# Fitting a minibinder to the helical face of a DUF892 protein

The site on this bacterial DUF892 family protein posed a problem of mixed chemistry. Its helices presented alanines, glycines and larger aliphatic side chains among charged and polar groups, so a binder had to cover nonpolar surface without burying polar atoms unpaired.

Target sequence: MNKKISERFEKLMDEVNSIETSKIKVSGDFGDGWRIDHDALLSWRVKAKNIIIQVCGETSQHFIEFTNSEKLNGLGDGYYNVLKRTRAVLGAAKDDFEGGYLTSIKALVQAEVFDNELEQAKELLMSGYHVAAAVIAGVVLETGLRELCDRSAIEHGKLDKMNADLAKAGIYNKL

Starting binder, 70 residues in three helices: MSKKEKSEKEQEKEIEKAKKRLVEAYKLIKEIAKAFKDDPELFEKIMARYGIGVESGLLDQLLKYYEKLN

All structures were computed rather than measured, as was every verdict on whether a change strengthened, weakened or maintained binding. At each step, a script chose changes to make on the running best.

## Step 1: Ile29 to Val, Tyr65 to Thr

Binder Ile29, in the first helix, touched target Ala137 and Leu141, while Tyr65, in the third, lay against target Asn163, Ala167 and Tyr172. The variant was predicted to bind worse than the start. Val29 reached only Ala137, and Thr65 made no lasting contact, so the shorter side chains probably gave up useful packing.

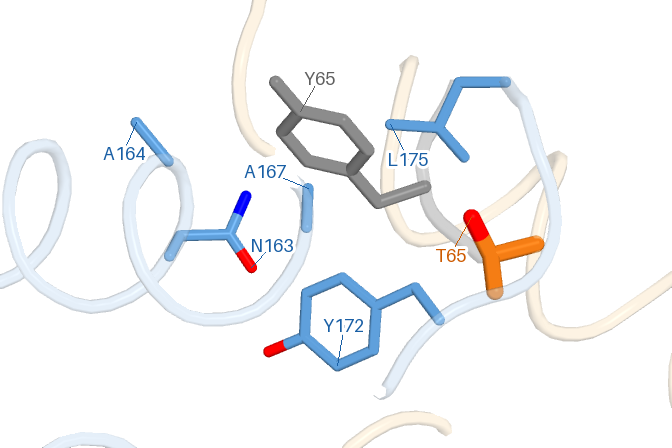
Tyr65 to Thr, with the old side chain gray, the new one orange and target residues, including Asn163, Ala167 and Tyr172, blue. The close-ups each come from a single predicted structure, whose polar contacts are dashed; the discussion ignores those that don't recur across predictions.

## Step 2: Met47 to His, Tyr50 to Lys, Leu62 to Thr

In the binder's second helix, Met47 touched target Ala134, and Tyr50 covered target Gly138, Val139 and Glu142. Leu62, in the third, met target Asn163. These changes were predicted to diminish binding sharply, and the binder could no longer be placed reliably. Making all three contact residues more polar may have cost too much hydrophobic surface.

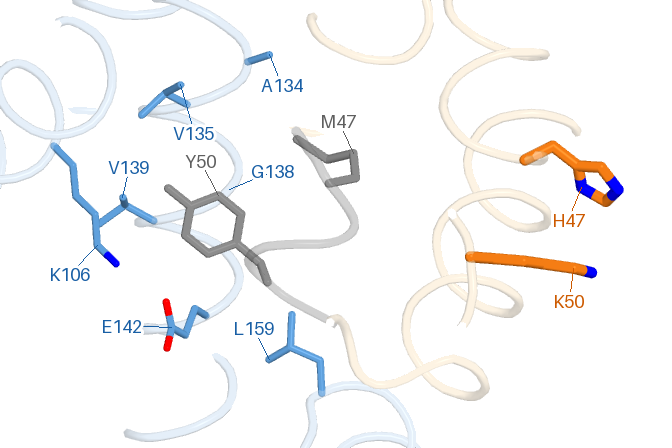
Tyr50 to Lys and Met47 to His, overlaid on the earlier pose near target Ala134, Gly138 and Glu142.

## Step 3: Asp38 to Asn, Met47 to Asn, Tyr50 to His

The binder's loop residue Asp38 had no steady partner, whereas Met47 and Tyr50 lay along the target from Ala134 to Glu142. This design scored far below the start. Its placement was again uncertain, suggesting that this stretch needed nonpolar cover, though neither step separated the two positions.

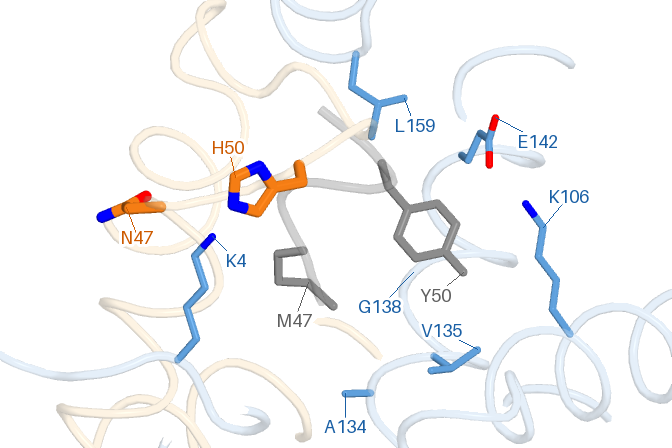
Tyr50 to His and Met47 to Asn, overlaid on the earlier pose near target Ala134, Gly138 and Glu142.

## Step 4: Ile32 to Leu, Ile46 to Glu

Binder Ile32 sat against target Leu125, Ala133 and Ala134, and Ile46 against target Val131, Ala134 and Val135. The pair was computed to be strongly unfavorable, and no dependable pose emerged. A carboxylate facing valines and alanine was the likelier culprit, although leucine's different branching may also have mattered.

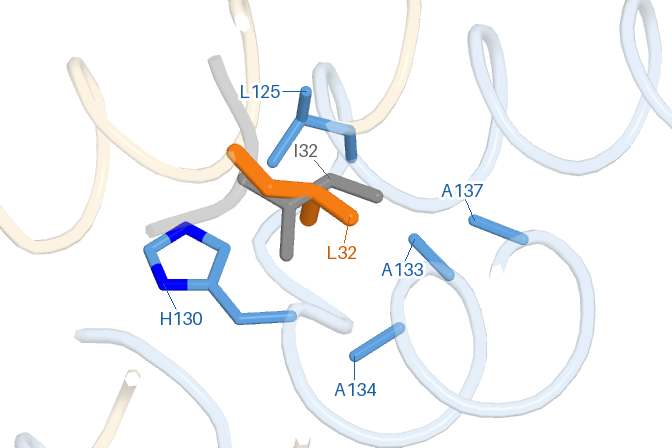
Ile32 to Leu beside target Leu125, Ala133 and Ala134.

## Step 5: Lys19 to Leu, Tyr50 to Phe

Lys19, in the binder's first helix, touched target Leu148 and Ile171 and hydrogen-bonded to the latter's backbone. Tyr50 covered target Gly138, Val139 and Glu142. The variant was predicted to bind better and became the running best.

Leu19 gave up the hydrogen bond but kept both neighbors and added target Tyr172. Phe50 retained its predecessor's partners and added target Val135. Both changes removed a polar tip near nonpolar surface, plausibly making burial cheaper, but their contributions could not be separated.

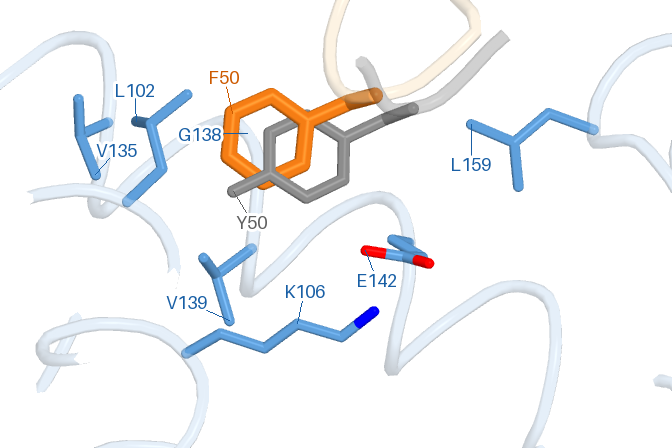
Tyr50 to Phe beside target Val135, Gly138, Val139 and Glu142.

## Step 6: Ile32 to Val, Leu62 to Phe

Binder Ile32 contacted target Leu125, Ala133 and Ala134, and Leu62 now rested on target Tyr172. The changes were expected to hurt binding. Both new residues kept those partners, so local contacts did not explain the result, although binder Arg21 lost a salt bridge to target Glu117 elsewhere.

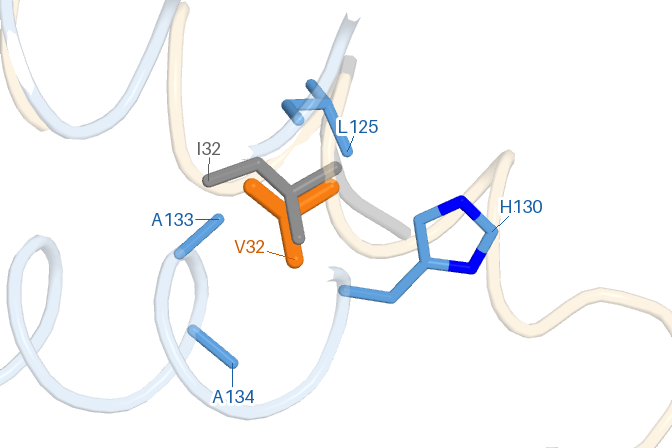
Ile32 to Val near target Leu125, Ala133 and Ala134, with the old binder overlaid on the new pose.

## Step 7: Ile29 to Val, Ile52 to Phe, Leu58 to Glu

Binder Ile29 touched target Ala137 and Leu141, the loop residue Ile52 met target Leu141 and Leu159, and Leu58, in the third helix, met target Leu145 and Asn163. Together the changes were predicted to boost binding, and all three were carried forward.

Glu58 hydrogen-bonded to Asn163 and lay against target Ala167 and Tyr172. Phe52 set a larger side chain against the same two leucines, while Val29 again lost Leu141. The new hydrogen bond or fuller loop packing may have supplied the gain. Val29 had also appeared in the lower-scoring step 1, so its own effect remained unclear.

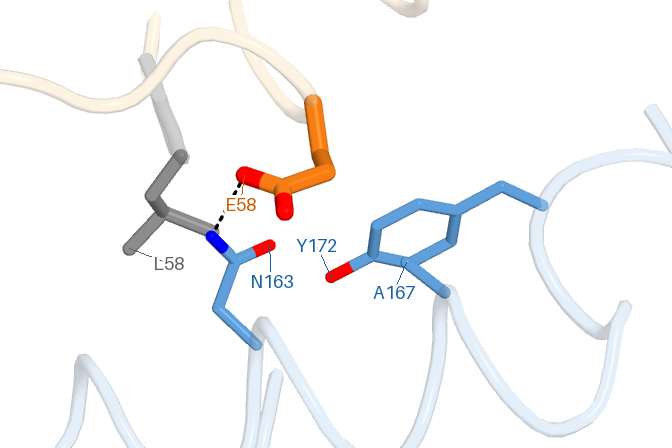
Leu58 to Glu near target Asn163, Ala167 and Tyr172, with the old binder overlaid on the new pose.

## Step 8: Glu24 to Met, Met47 to Arg

Binder Glu24 only grazed target Leu118, and Met47 rested on target Ala134. The result scored below the running best. Met24 stayed peripheral, Arg47 found no steady partner, and binder Ile46 lost target Val135. A long, charged side chain probably suited this nonpolar patch poorly.

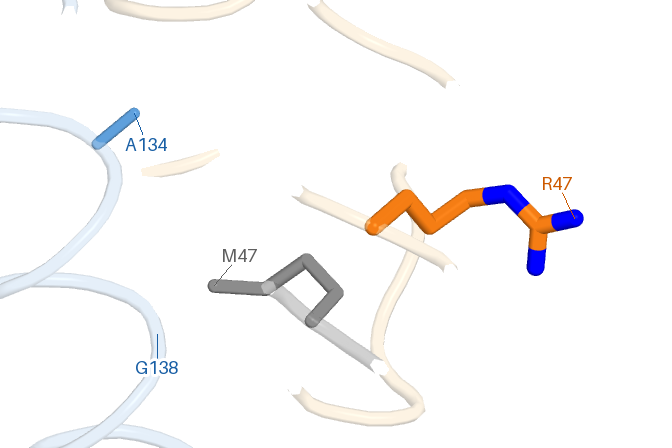
Met47 to Arg near target Ala134 and Gly138.

## Step 9: Arg21 to Leu, Glu41 to Gln, Leu62 to Met

Binder Arg21 now formed a salt bridge with target Glu147, Glu41 had no stable contact, and Leu62 touched target Tyr172 and Leu175. The variant was predicted to bind far worse. Leu21 met target Ala111 and Phe114 instead, neither Gln41 nor Met62 held a contact, and binder Glu58 lost its hydrogen bond. The new packing apparently could not repay those losses.

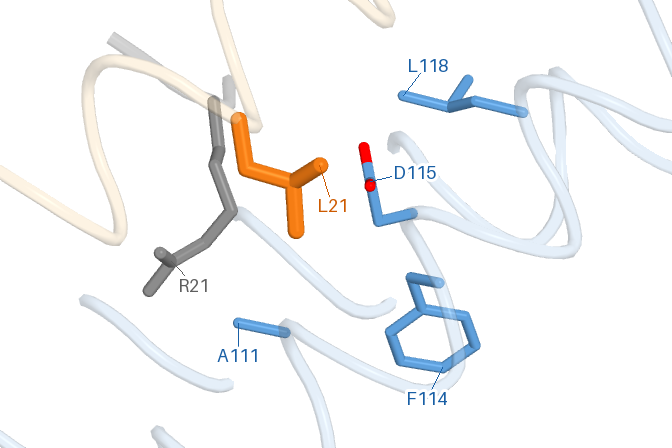
Arg21 to Leu near target Ala111 and Phe114, with the old binder overlaid on the new pose.

## Step 10: Ile15 to Phe, Leu19 to Phe, Met47 to Leu

Binder Ile15 touched target Arg151 and Lys174, Leu19 nestled among target Leu148, Tyr172, Lys174 and Leu175, and Met47 met target Ala134. This set was computed to be highly unfavorable. Phe15 gained neighbors, but Phe19 kept only Tyr172 and Leu175, and Leu47 merely brushed target Gly138. Binder Leu22 also lost Leu148 and Tyr172, as though the rings had propped the helix away.

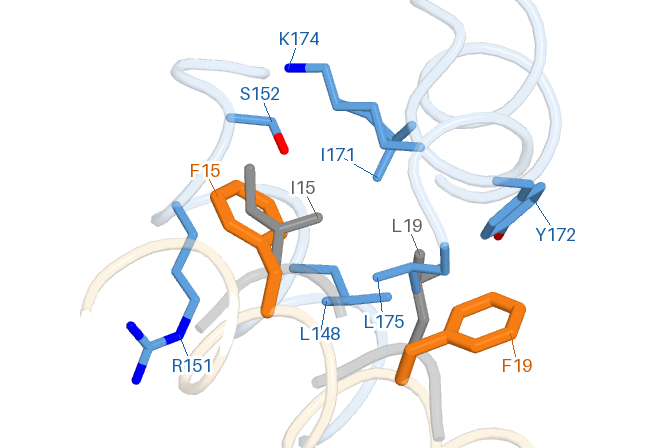
Ile15 to Phe and Leu19 to Phe near target Leu148, Arg151, Tyr172 and Leu175.

## Step 11: Glu16 to Asp, Leu19 to Asp, Lys20 to Ile

Binder Glu16 skimmed target Lys174 and Leu175, Leu19 contacted both along with target Leu148 and Tyr172, and Lys20 touched Leu175. The changes were expected to hurt badly. Asp16 and Ile20 made no lasting contact. Asp19 paired with target Arg151, which lost its bridge to binder Glu14, so hydrophobic packing seemed to have been spent merely to swap salt bridges.

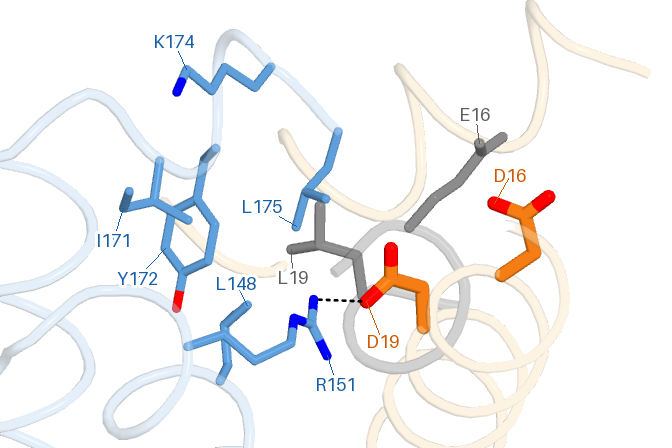
Leu19 to Asp and Glu16 to Asp near target Leu148, Arg151 and Lys174.

## Step 12: Lys45 to Leu, Phe52 to Leu, Leu62 to Phe

Binder Lys45 lacked a steady partner, Phe52 lay on target Leu141 and Leu159, and Leu62 on target Tyr172 and Leu175. The design scored far below the running best. Leu45 reached target Asn2, but Leu52 scarcely met Leu159, and Phe62 kept only Tyr172. Hydrogen bonds from binder Phe50 and Glu58 to the target disappeared too, perhaps because the ring at 52 had helped seat the region.

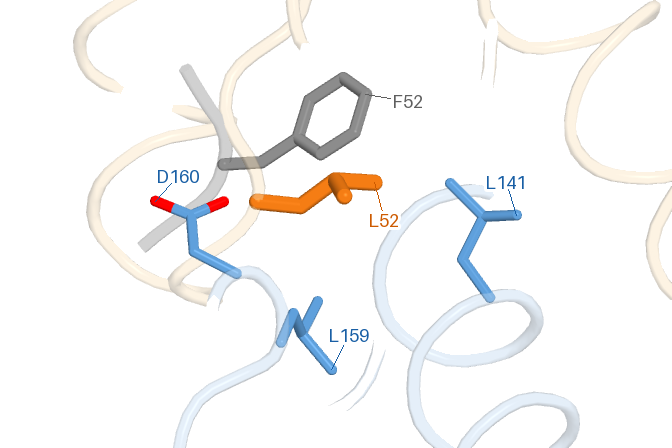
Phe52 to Leu near target Leu141, Leu159 and Asp160.

## Step 13: Ala18 to Gln, Arg21 to Tyr, Ile46 to Val

Binder Ala18 sat against target Glu147 and Leu148, Arg21 paired with Glu147, and Ile46 covered target Val131, Ala134 and Val135. The combination was predicted to diminish binding greatly. Gln18 hydrogen-bonded to target Glu147 and Arg151, and Tyr21 to the backbone of target Phe114, but Val46 hardly reached its patch. The added bonds apparently did not offset the lost salt bridge and looser packing.

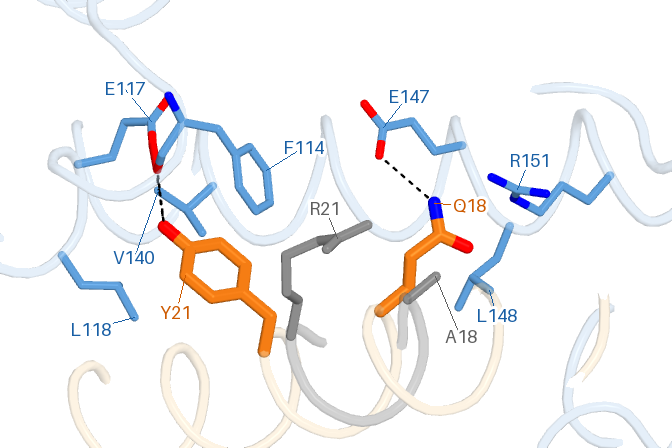
Arg21 to Tyr and Ala18 to Gln near target Phe114, Glu147 and Arg151.

## Step 14: Glu41 to Met, Phe50 to Ser, Leu59 to Tyr

Binder Glu41 had no regular partner, and Leu59 touched target Asn163 and Tyr172. Phe50 covered target Gly138, Val139 and Leu159, sharing a backbone hydrogen bond with the last. Much worse binding was predicted. Met41 stayed unengaged, Tyr59 kept only Asn163, and Ser50 just grazed Gly138 and Leu159. Serine was probably too small to cover a glycine, which offers no side chain to meet it.

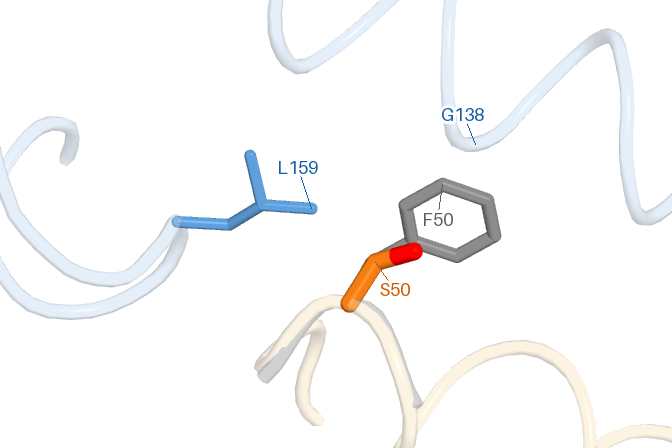
Phe50 to Ser near target Gly138 and Leu159, with the old binder overlaid on the new pose.

## Step 15: Ile15 to Tyr, Leu28 to Trp

Binder Ile15 touched target Arg151 and Lys174, and Leu28 touched target Leu118, Lys122 and Ala137. The pair was computed to be unfavorable. Tyr15 hydrogen-bonded to target Ser152 and the Arg151 backbone, while Trp28 exchanged Ala137 for target Leu125. With contacts both gained and lost, no clear explanation emerged.

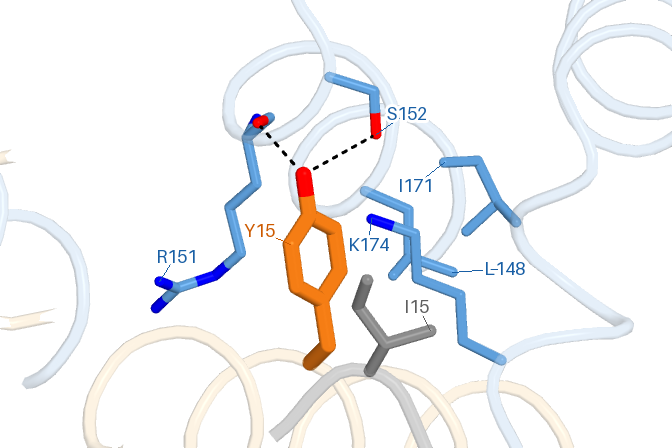
Ile15 to Tyr near target Arg151, Ser152 and Ile171.

## Step 16: Phe36 to Thr, Glu58 to Trp, Leu59 to Ile

Binder Phe36 covered target His130, Val131 and Ala134, while Glu58 and Leu59 both engaged target Asn163 and Tyr172. These changes were expected to hurt severely. Thr36 retained only His130, Trp58 touched Asn163 and Tyr172 without the hydrogen bond, and Ile59 fell out of steady contact. Two separate parts of the interface probably weakened at once.

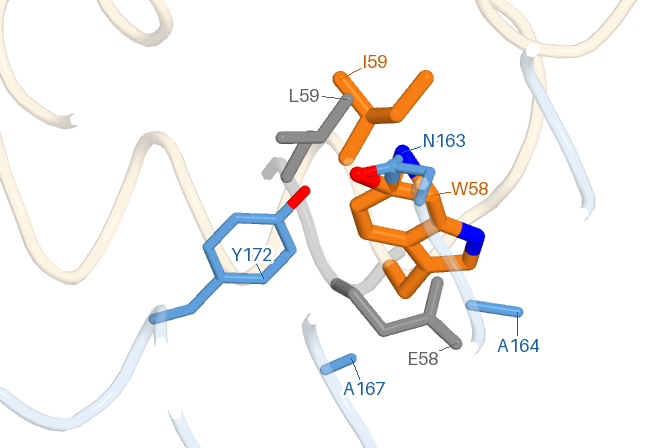
Glu58 to Trp and Leu59 to Ile near target Asn163, Ala167 and Tyr172.

## Step 17: Phe50 to Tyr, Glu58 to Ile

Binder Phe50 lay on target Gly138, Val139 and Leu159, and Glu58 hydrogen-bonded to target Asn163. The variant scored far below the running best. Tyr50 contacted target Glu142 in place of Leu159, and Ile58 only leaned on Asn163. Binder Gly51 and Gly53 lost their backbone hydrogen bonds to target Asp160, suggesting that one or both changes had unseated the loop.

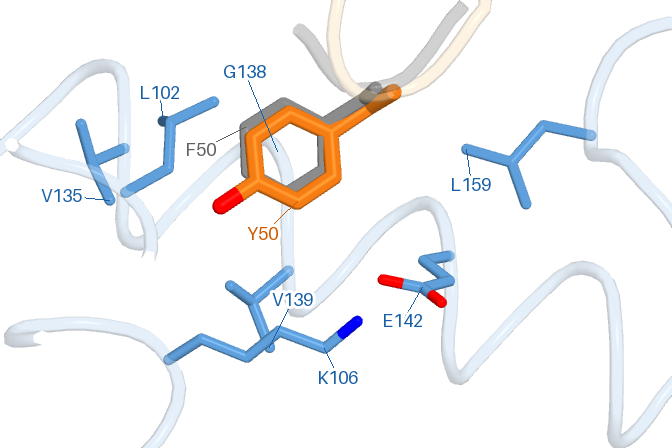
Phe50 to Tyr near target Gly138, Val139, Glu142 and Leu159.

## The final design and what this target wants

The overall best came from step 7 and was predicted to bind far better than the start, with a confidently modelled interface. It carried Lys19 to Leu, Ile29 to Val, Tyr50 to Phe, Ile52 to Phe and Leu58 to Glu.

Final sequence: MSKKEKSEKEQEKEIEKALKRLVEAYKLVKEIAKAFKDDPELFEKIMARFGFGVESGELDQLLKYYEKLN

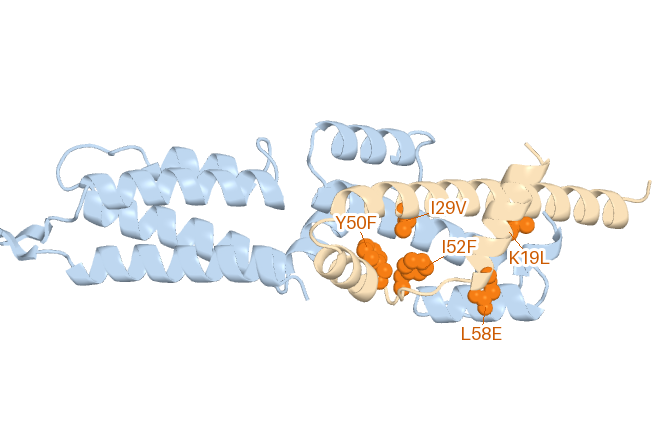
The final complex, with the target pale blue, the binder pale orange and side chains that differ from the start as orange spheres.

Because changes always came in groups, preferences at single positions remained inferences. The predictions favored continuous nonpolar cover over the target helix from Val131 to Leu141, supplied by binder Ile32, Phe36, Ile46 and Met47 and by phenylalanines at 50 and 52. Near target Leu148 and Tyr172, they favored medium-sized aliphatic side chains, with leucines at binder positions 19, 22, 59 and 62.

Around that core, the favored design placed specific polar partners: binder Glu14 for target Arg151, binder Arg21 for target Glu147, and binder Glu58 for target Asn163. The binder's backbone from 50 to 53 also hydrogen-bonded to target Leu159 and Asp160.

The predictions disfavored designs that put charged or polar residues at 46, 47 or 50, shortened core side chains, or added aromatic bulk at 15, 19, 28, 59 or 62. A new hydrogen bond or salt bridge was no guarantee of a predicted gain, especially when established packing or an existing salt bridge was lost alongside it.